Client: The target is a putative thioesterase domain-containing protein from a BD1-7 clade bacterium: MTNTLIDRLSEFVNENLPLMVNMGVSVESYDSKELVIQAPLSLNHNDKGTGFGGSLYCLCVMDAIGLAFMKCFEHGIDPDLVVGRAEIEYKAPVNSKNIQARSVSPDDKQWDEFFRDYEEFGKAAISLESHIHENGSVAVTFRGRFAIIGER

The starting binder is a nanobody: QVQLQESGGGLVQAGESLRLSCAASGGTSRLRTMGWFRQAPGKEREFVASIFLRFGLPYAMDFVKGRFTISRDNSKNTLYLQMNSLKPEDTAVYYCAARLGRRRSTKAGDYDYWGQGTQVTVSS

Computed backbone of the complex, before any changes:
């Protein structure tokens, strides 16, 4: 299942998200608790040779929404997901040749509420985070509010 | 209106393989799921496998796990069921079905559109 989910998310990105393709985005790993996606610095650098802020945002938001897709698939739902509100902090330069964004799943109670809301109201929202590390420290912090919309 | 047309059924020996196809036409853009059900004589229609069309994410029952693979083509208008290592108990009419709902379902009553069915017969 996990390898299948990685393959399906990768195909979805490649077929439907041309900006992510141009950035060289790929899915690194997923284990039901964390989604890691990545992109090469060589396609995503600024004039100083470090990670371009716009690319770092796109990688983080894609990582977070990707986690939400994965959780929905595990619950047997083909979701329509949108981001509503997002914050990003650029704490340090990113200069690793392979830029990785990591989104760790929030507490299972938050997912329980999210899916309960979806069942009862046909919509739900959840706050998700993504982080990029450099030299063992957090270099970028992303937080977004994501909503599932669908039929009722 | 959505129409589903199965093909690929037939008579095979136990241990052999068949591939079923289902062509979808007529306003298919709203479909979320396609799947296969089967019905043996005197039995209820039984869920076999489904796929989320957009992501290509399959789901199959335990009794066919490892033997049957559901897939769809790039246009998302053709559904396949690759059936390997067939057993006499796989003998049934196989039905293609499609669903507008976003939640996966194994219940025939939740599927909105149906094909006419294709006979699969596996002799021992």
């Amino acid at each position: 299942m996990t390898n299948t989910l990685i393959d399906r998310l990768s195909e979805f990105v490649n077929e439907n998200l041309p900006l992510m393709v141009n950035m060289g985005v790929s899915v690194e790993s997923y284990d039901s608790k964390e989604l890691v996606i990545q992109a090469p610095l060589s396609l995503n650098h600024n004039d100083k040779g470090t990670g371009f802020g716009g690319s770092l945002y796109c990688l983080c938001v894609m990582d977070a929404i990707g986690l939400a897709f994965m959780k929905c698939f595990e619950h047997g739902i083909d979701p329509d997901l949108v981001v509503g509100r997002a914050e990003i902090e650029y704490k340090a330069p990113v200069n690793s040749k392979n830029i990785q964004a990591r989104s760790v799943s929030p507490d299972d109670k938050q997912w329980d509420e999210f899916f309960r809301d979806y069942e009862e109201f046909g919509k739900a929202a959840i706050s998700l985070e993504s982080h990029i590390h450099e030299n063992g420290s957090v270099a970028v912090t992303f937080r977004g509010r994501f909503a599932i919309i669908g039929e009722r | 209106q959505v129409q589903l047309q199965e093909s690929g059924g037939g008579l095979v020996q136990a241990g052999e393989s068949l591939r079923l196809s289902c062509a979808a036409s007529g306003g298919t853009s709203r479909l979320r799921t396609m799947g296969w059900f089967r019905q043996a004589p005197g039995k209820e229609r039984e869920f076999v496998a489904s796929i989320f069309l957009r992501f290509g994410l399959p789901y199959a029952m335990d009794f066919v796990k490892g033997r049957f693979t559901i897939s769809r083509d790039n246009s998302k208008n053709t559904l396949y069921l690759q059936m390997n290592s067939l057993k006499p108990e796989d003998t049934a009419v196989y039905y293609c079905a499609a669903r507008l709902g976003r939640r996966r379902s194994t219940k025939a009553g939740d599927y909105d559109y149906w094909g006419q069915g294709t006979q699969v017969t596996v002799s021992s």

How does it sit?

Consultant: Structures and outcomes here are computed, not measured by experiment. Numbering is sequential along each chain, with no antibody scheme.

In the binder's CDR2, F55 and L57 cover a largely hydrophobic patch around target F12, F69 and F73, while F52 rests on the target's G76–D78 loop. Binder R32, R54 and R102 form salt bridges at the acidic target pair D78 and D80. CDR3 also pairs its backbone with that loop.

Client: The first step is F55H. Binder F55 packs against target L9, F12, F69 and F73. Does predicted binding drop?

Consultant: Yes, sharply, and no reliable pose emerges. Histidine is probably too polar for this hydrophobic patch. F55 stays.

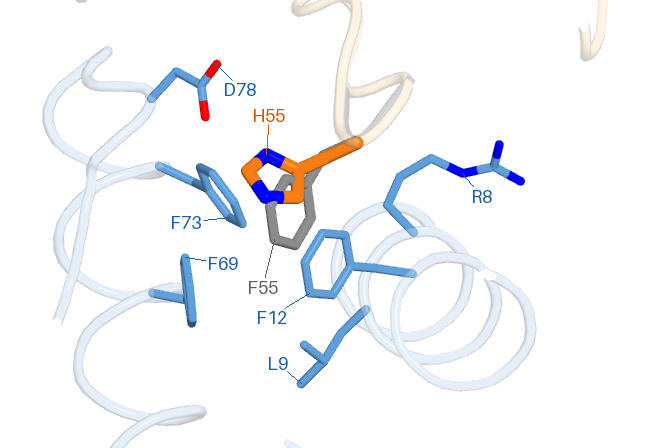
F55H laid onto the earlier pose, with the old side chain gray, the new one orange, and target residues including F12, F69 and F73 blue. Here and below, any dashes link polar atoms that lie close in one sampled model; some don't hold up in repeat predictions, and the text doesn't count them.

Client: Next is L57V/R103M. Binder L57 touches target L5, R8 and F73, while R103 touches target I77 and forms a salt bridge with E119. Should it keep, gain or lose binding?

Consultant: It is predicted to gain, and becomes the best design so far. V57 keeps the same partners, and M103 lies against target E119 and R152. A neutral chain may sit more comfortably beside the positive R152, but neither mutation can be credited alone.

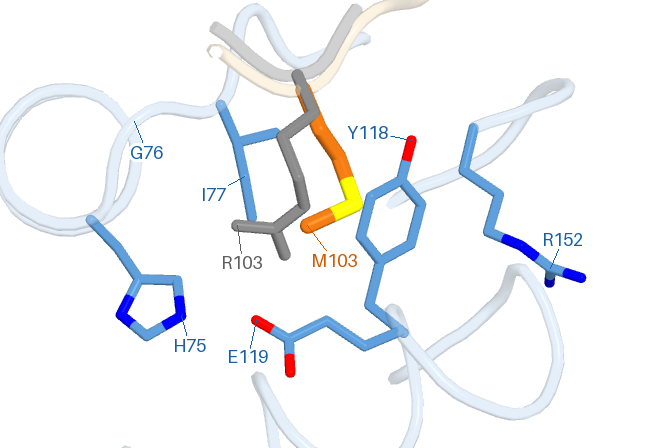
R103M with target I77, Y118, E119 and R152.

Client: Binder R104 rests on target G76, and their backbones share a hydrogen bond. Is binding preserved, improved or reduced following R104H?

Consultant: Greatly reduced, in the prediction, so R104 stays. H104 keeps both contacts. Elsewhere, binder M103 gains target I77, but binder R32 loses its salt bridge to target D78, and binder P58 leaves target T4. The binder may shift, though the local contacts don't explain so large a loss.

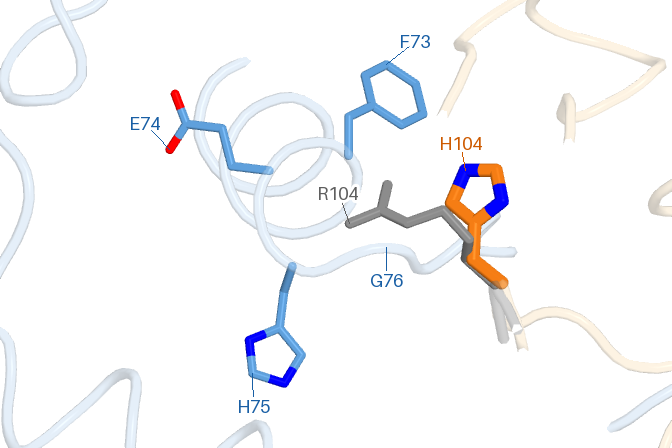
R104H with target F73, E74, H75 and G76.

Client: Binder F52 covers target G76, I77 and D78. Binder R54 forms salt bridges with target D78 and D80 and bonds to P79's backbone. Is F52V/R54N worse at binding than the best design so far?

Consultant: Yes, it is predicted to be worse, and is dropped. V52 no longer reaches I77, and N54 hydrogen-bonds to D78 without either salt bridge. Neighbouring contacts rearrange, with binder V57 losing target L5 and R8. Lost bulk, lost charge or both could be responsible.

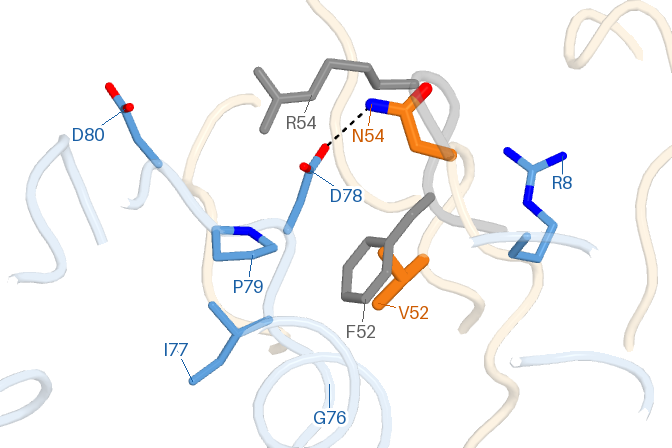
F52V/R54N with the target stretch from G76 to D80.

Client: Binder G56 only grazes target R8. Does G56Y hurt binding?

Consultant: Yes, it badly hurts modelled binding, so glycine stays. Y56 packs against R8 and bonds to it through its own backbone, but binder V57 and P58 lose target L5 and T4, respectively. This turn may need glycine's small size or flexibility.

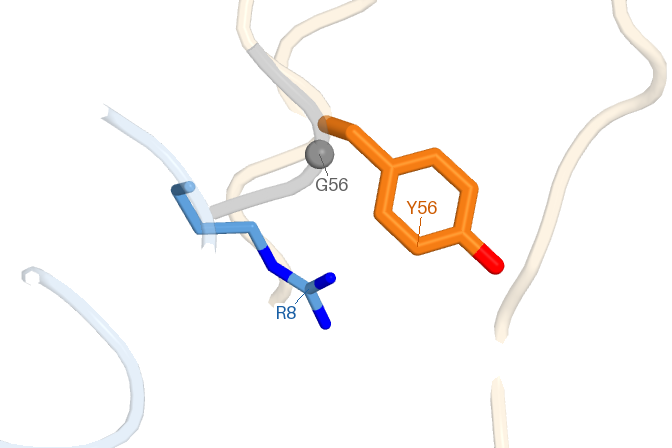
G56Y with target R8.

Client: Binder F55 now touches target F12, F69, F73 and D78. Binder R102 forms a salt bridge with target D80, bonds to the backbones of D78 and E151, and leans on R152. How does F55M/R102K stack up?

Consultant: Roughly level in predicted binding, so it isn't carried forward. M55 touches target L9, F12 and F73. K102 keeps the D80 salt bridge and D78 backbone pairing, and bonds to the backbones of target I149 and E151. Each replacement plausibly preserves the essential chemistry, though their effects could offset.

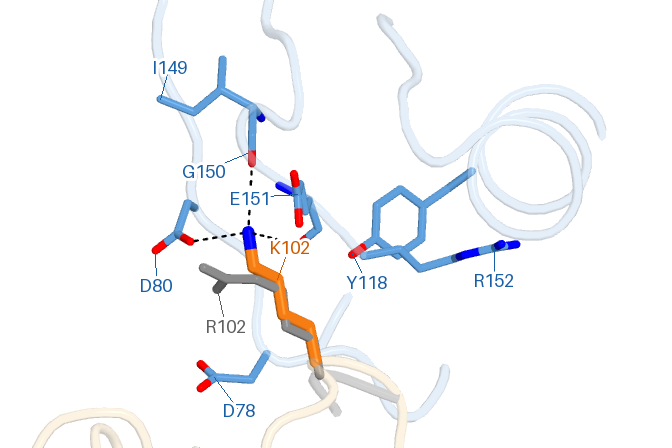
R102K with target D78, D80, I149 and E151.

Client: Judge R102L, which replaces that same arginine beside target D78, D80 and E151. Does binding drop?

Consultant: Yes, predicted binding falls steeply, with no dependable pose, and leucine is set aside. Its side chain cannot make hydrogen bonds, which probably matters among these polar groups.

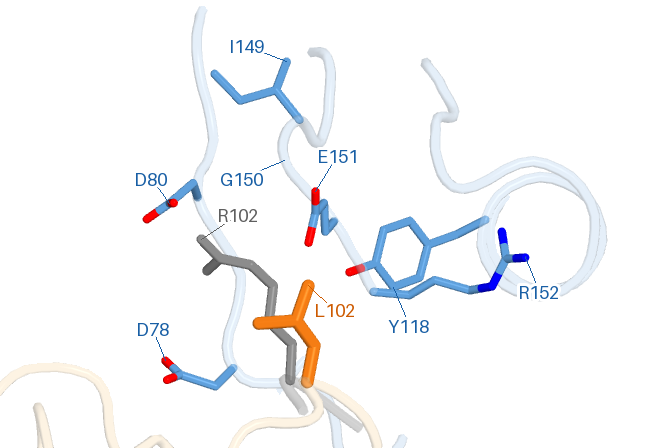
R102L laid onto the earlier pose, with target D78, D80 and E151.

Client: F52I/R54G replaces the binder's ring on the target's G76–D78 loop and an arginine bridging target D78 and D80. Is it expected to keep, gain or lose binding?

Consultant: It is expected to lose a great deal, so both original residues stay. The pose is too uncertain to read contacts from. As with F52V/R54N, removing the ring and the charge together seems costly, but their shares can't be separated.

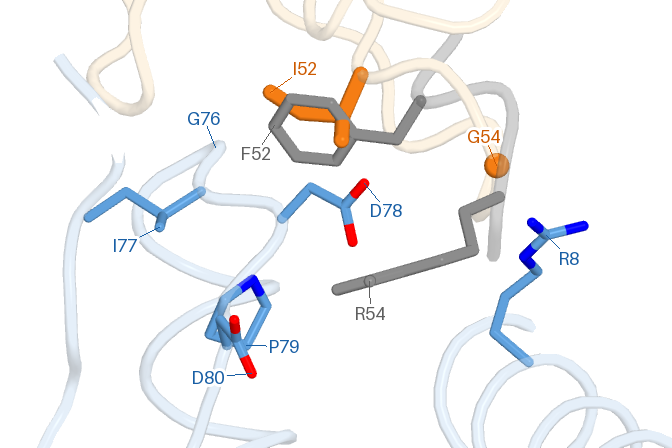
F52I/R54G with target R8 and G76 through D80.

Client: Binder V57 contacts target L5, R8 and F73. Is binding preserved, improved or reduced with V57Y?

Consultant: Reduced, by the prediction, and valine stays. Y57 keeps L5 and F73 but loses R8. The ring may be too bulky for a spot that accommodates leucine and valine.

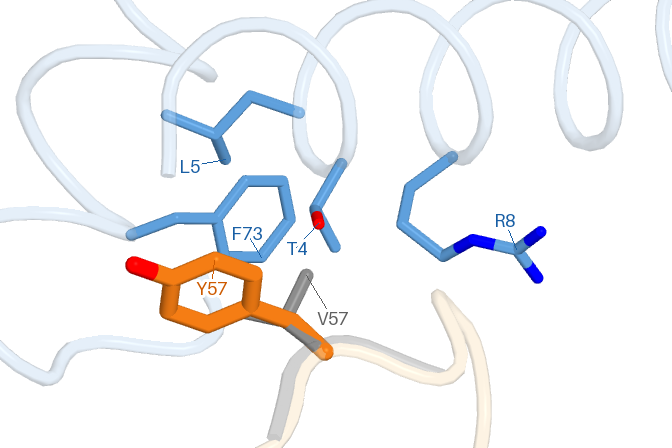
V57Y with target T4, L5, R8 and F73.

Client: Back to binder R102, with its salt bridge to target D80 and its bonds to the target backbone. Is R102Y worse than the best design so far?

Consultant: Yes, its computed binding is worse, and it isn't kept. Y102 retains the backbone pairing with target D78, hydrogen-bonds to D80 and touches Y118, G150 and R152. That apparently doesn't make up for the arginine's lost contacts, including its side-chain bonds to the target backbone.

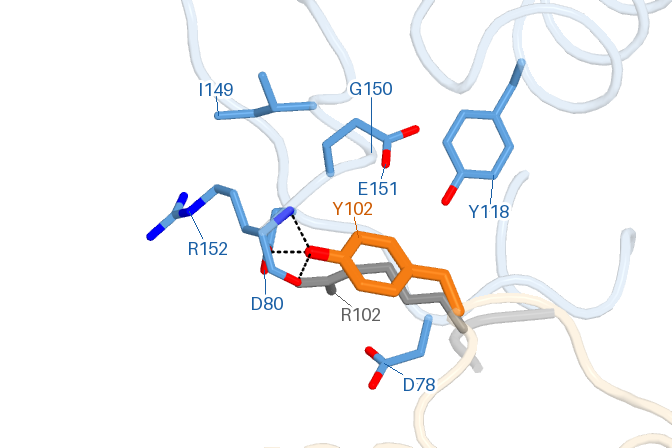
R102Y with target D80, Y118, G150 and R152.

Client: Does R102N, replacing the same arginine against target D78, D80 and E151, hurt binding?

Consultant: No, it is predicted to help, giving a new best design so far. N102 pairs its backbone with target D78 and E151, while its side chain bonds to D78's backbone and to target Y118. Binder R32 also gains a bond to D78's backbone. The salt bridge at 102 thus looks dispensable, and a compact polar residue may let the backbones fit more closely.

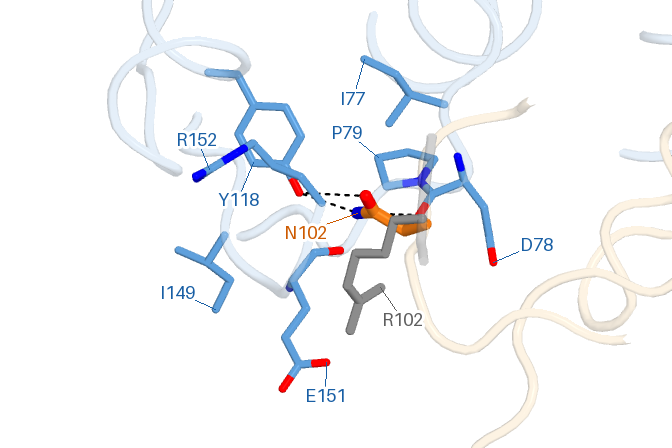
R102N with target D78, Y118 and E151.

Client: Binder T28, in CDR1, has no lasting contact with the target. How does T28P compare?

Consultant: About level in modelled binding, so T28 stays. Proline makes no consistent contact either, which probably explains why little changes.

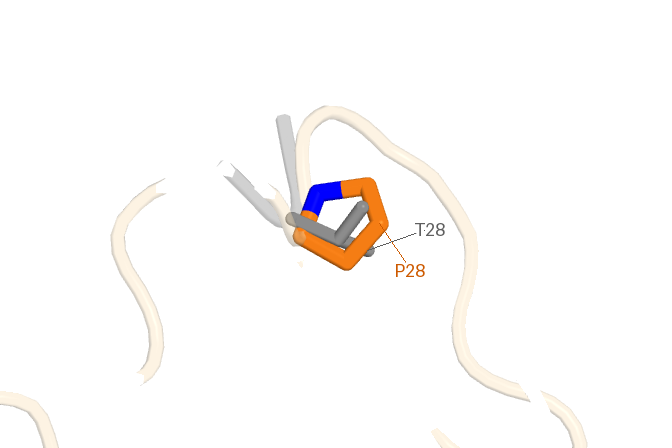
T28P, with no target residue near enough to draw.

Client: Binder L100, in CDR3, also lacks a regular partner on the target. Does binding drop with L100R?

Consultant: No, it is predicted to hold steady, and the mutation isn't adopted. R100 just brushes target E151. Binder N102 and M103 gain backbone pairing with target R152, while N102 loses its side-chain bond to the backbone of target D78. These changes may cancel.

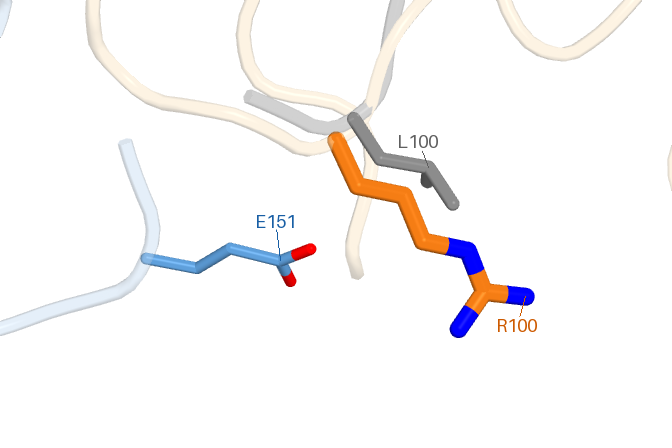
L100R with target E151.

Client: Binder T33 makes no persistent target contact. Should T33I keep, gain or lose binding?

Consultant: It is expected to gain, and becomes the best design so far. I33 has no stable contact either, so the contacts don't explain this. It might help position nearby binder residues such as R32.

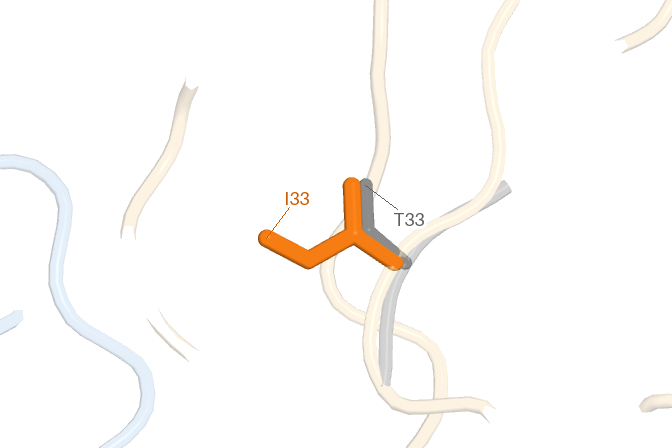
T33I, with no target residue near enough to draw.

Client: Binder V57 sits against target L5, R8 and F73, and binder R99 bonds to the backbone of target R152. Is binding preserved, improved or reduced following V57I/R99I?

Consultant: Preserved, in the prediction, and the pair isn't carried forward. I57 keeps the same partners, while I99 loses the bond. Binder N102 also loses its pairing with target E151, and binder M103 its contact with target I77. Either those contacts matter little or the isoleucines compensate.

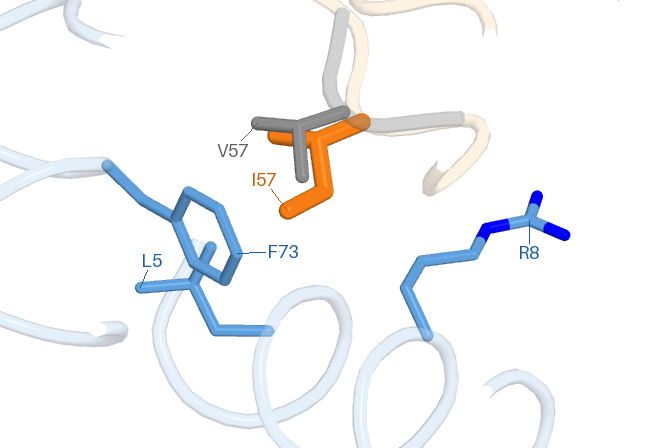
V57I with target L5, R8 and F73.

Client: Which design is best overall?

Consultant: T33I/L57V/R102N/M103 at the former R103, that is, T33I/L57V/R102N/R103M. It has a confidently modelled interface and far better predicted binding than the start: QVQLQESGGGLVQAGESLRLSCAASGGTSRLRIMGWFRQAPGKEREFVASIFLRFGVPYAMDFVKGRFTISRDNSKNTLYLQMNSLKPEDTAVYYCAARLGNMRSTKAGDYDYWGQGTQVTVSS

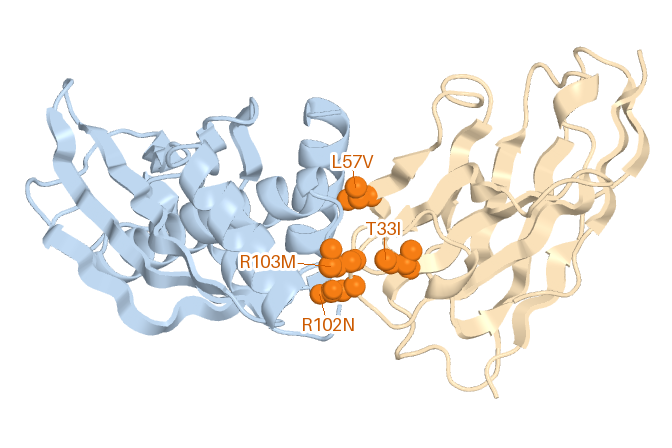
The final complex, with the target pale blue, the binder pale orange and the side chains changed from the start as orange spheres.

Client: What does this target want from a binder?

Consultant: The predictions favor hydrophobic cover around target F73, with phenylalanine or perhaps methionine at binder 55 and a modest aliphatic chain at 57. Along target G76–D80, they favor keeping binder F52, R32 and R54, although none is tested alone. In CDR3, they favor backbone pairing, arginine at 104, and a side chain at 102 that hydrogen-bonds to the target backbone, with asparagine the best tried. Binder M103 is favored together with V57, and I33 apparently helps indirectly.

They disfavor histidine at binder 55 or 104, tyrosine at 56, 57 or 102, leucine at 102, and shrinking 52 and 54 together.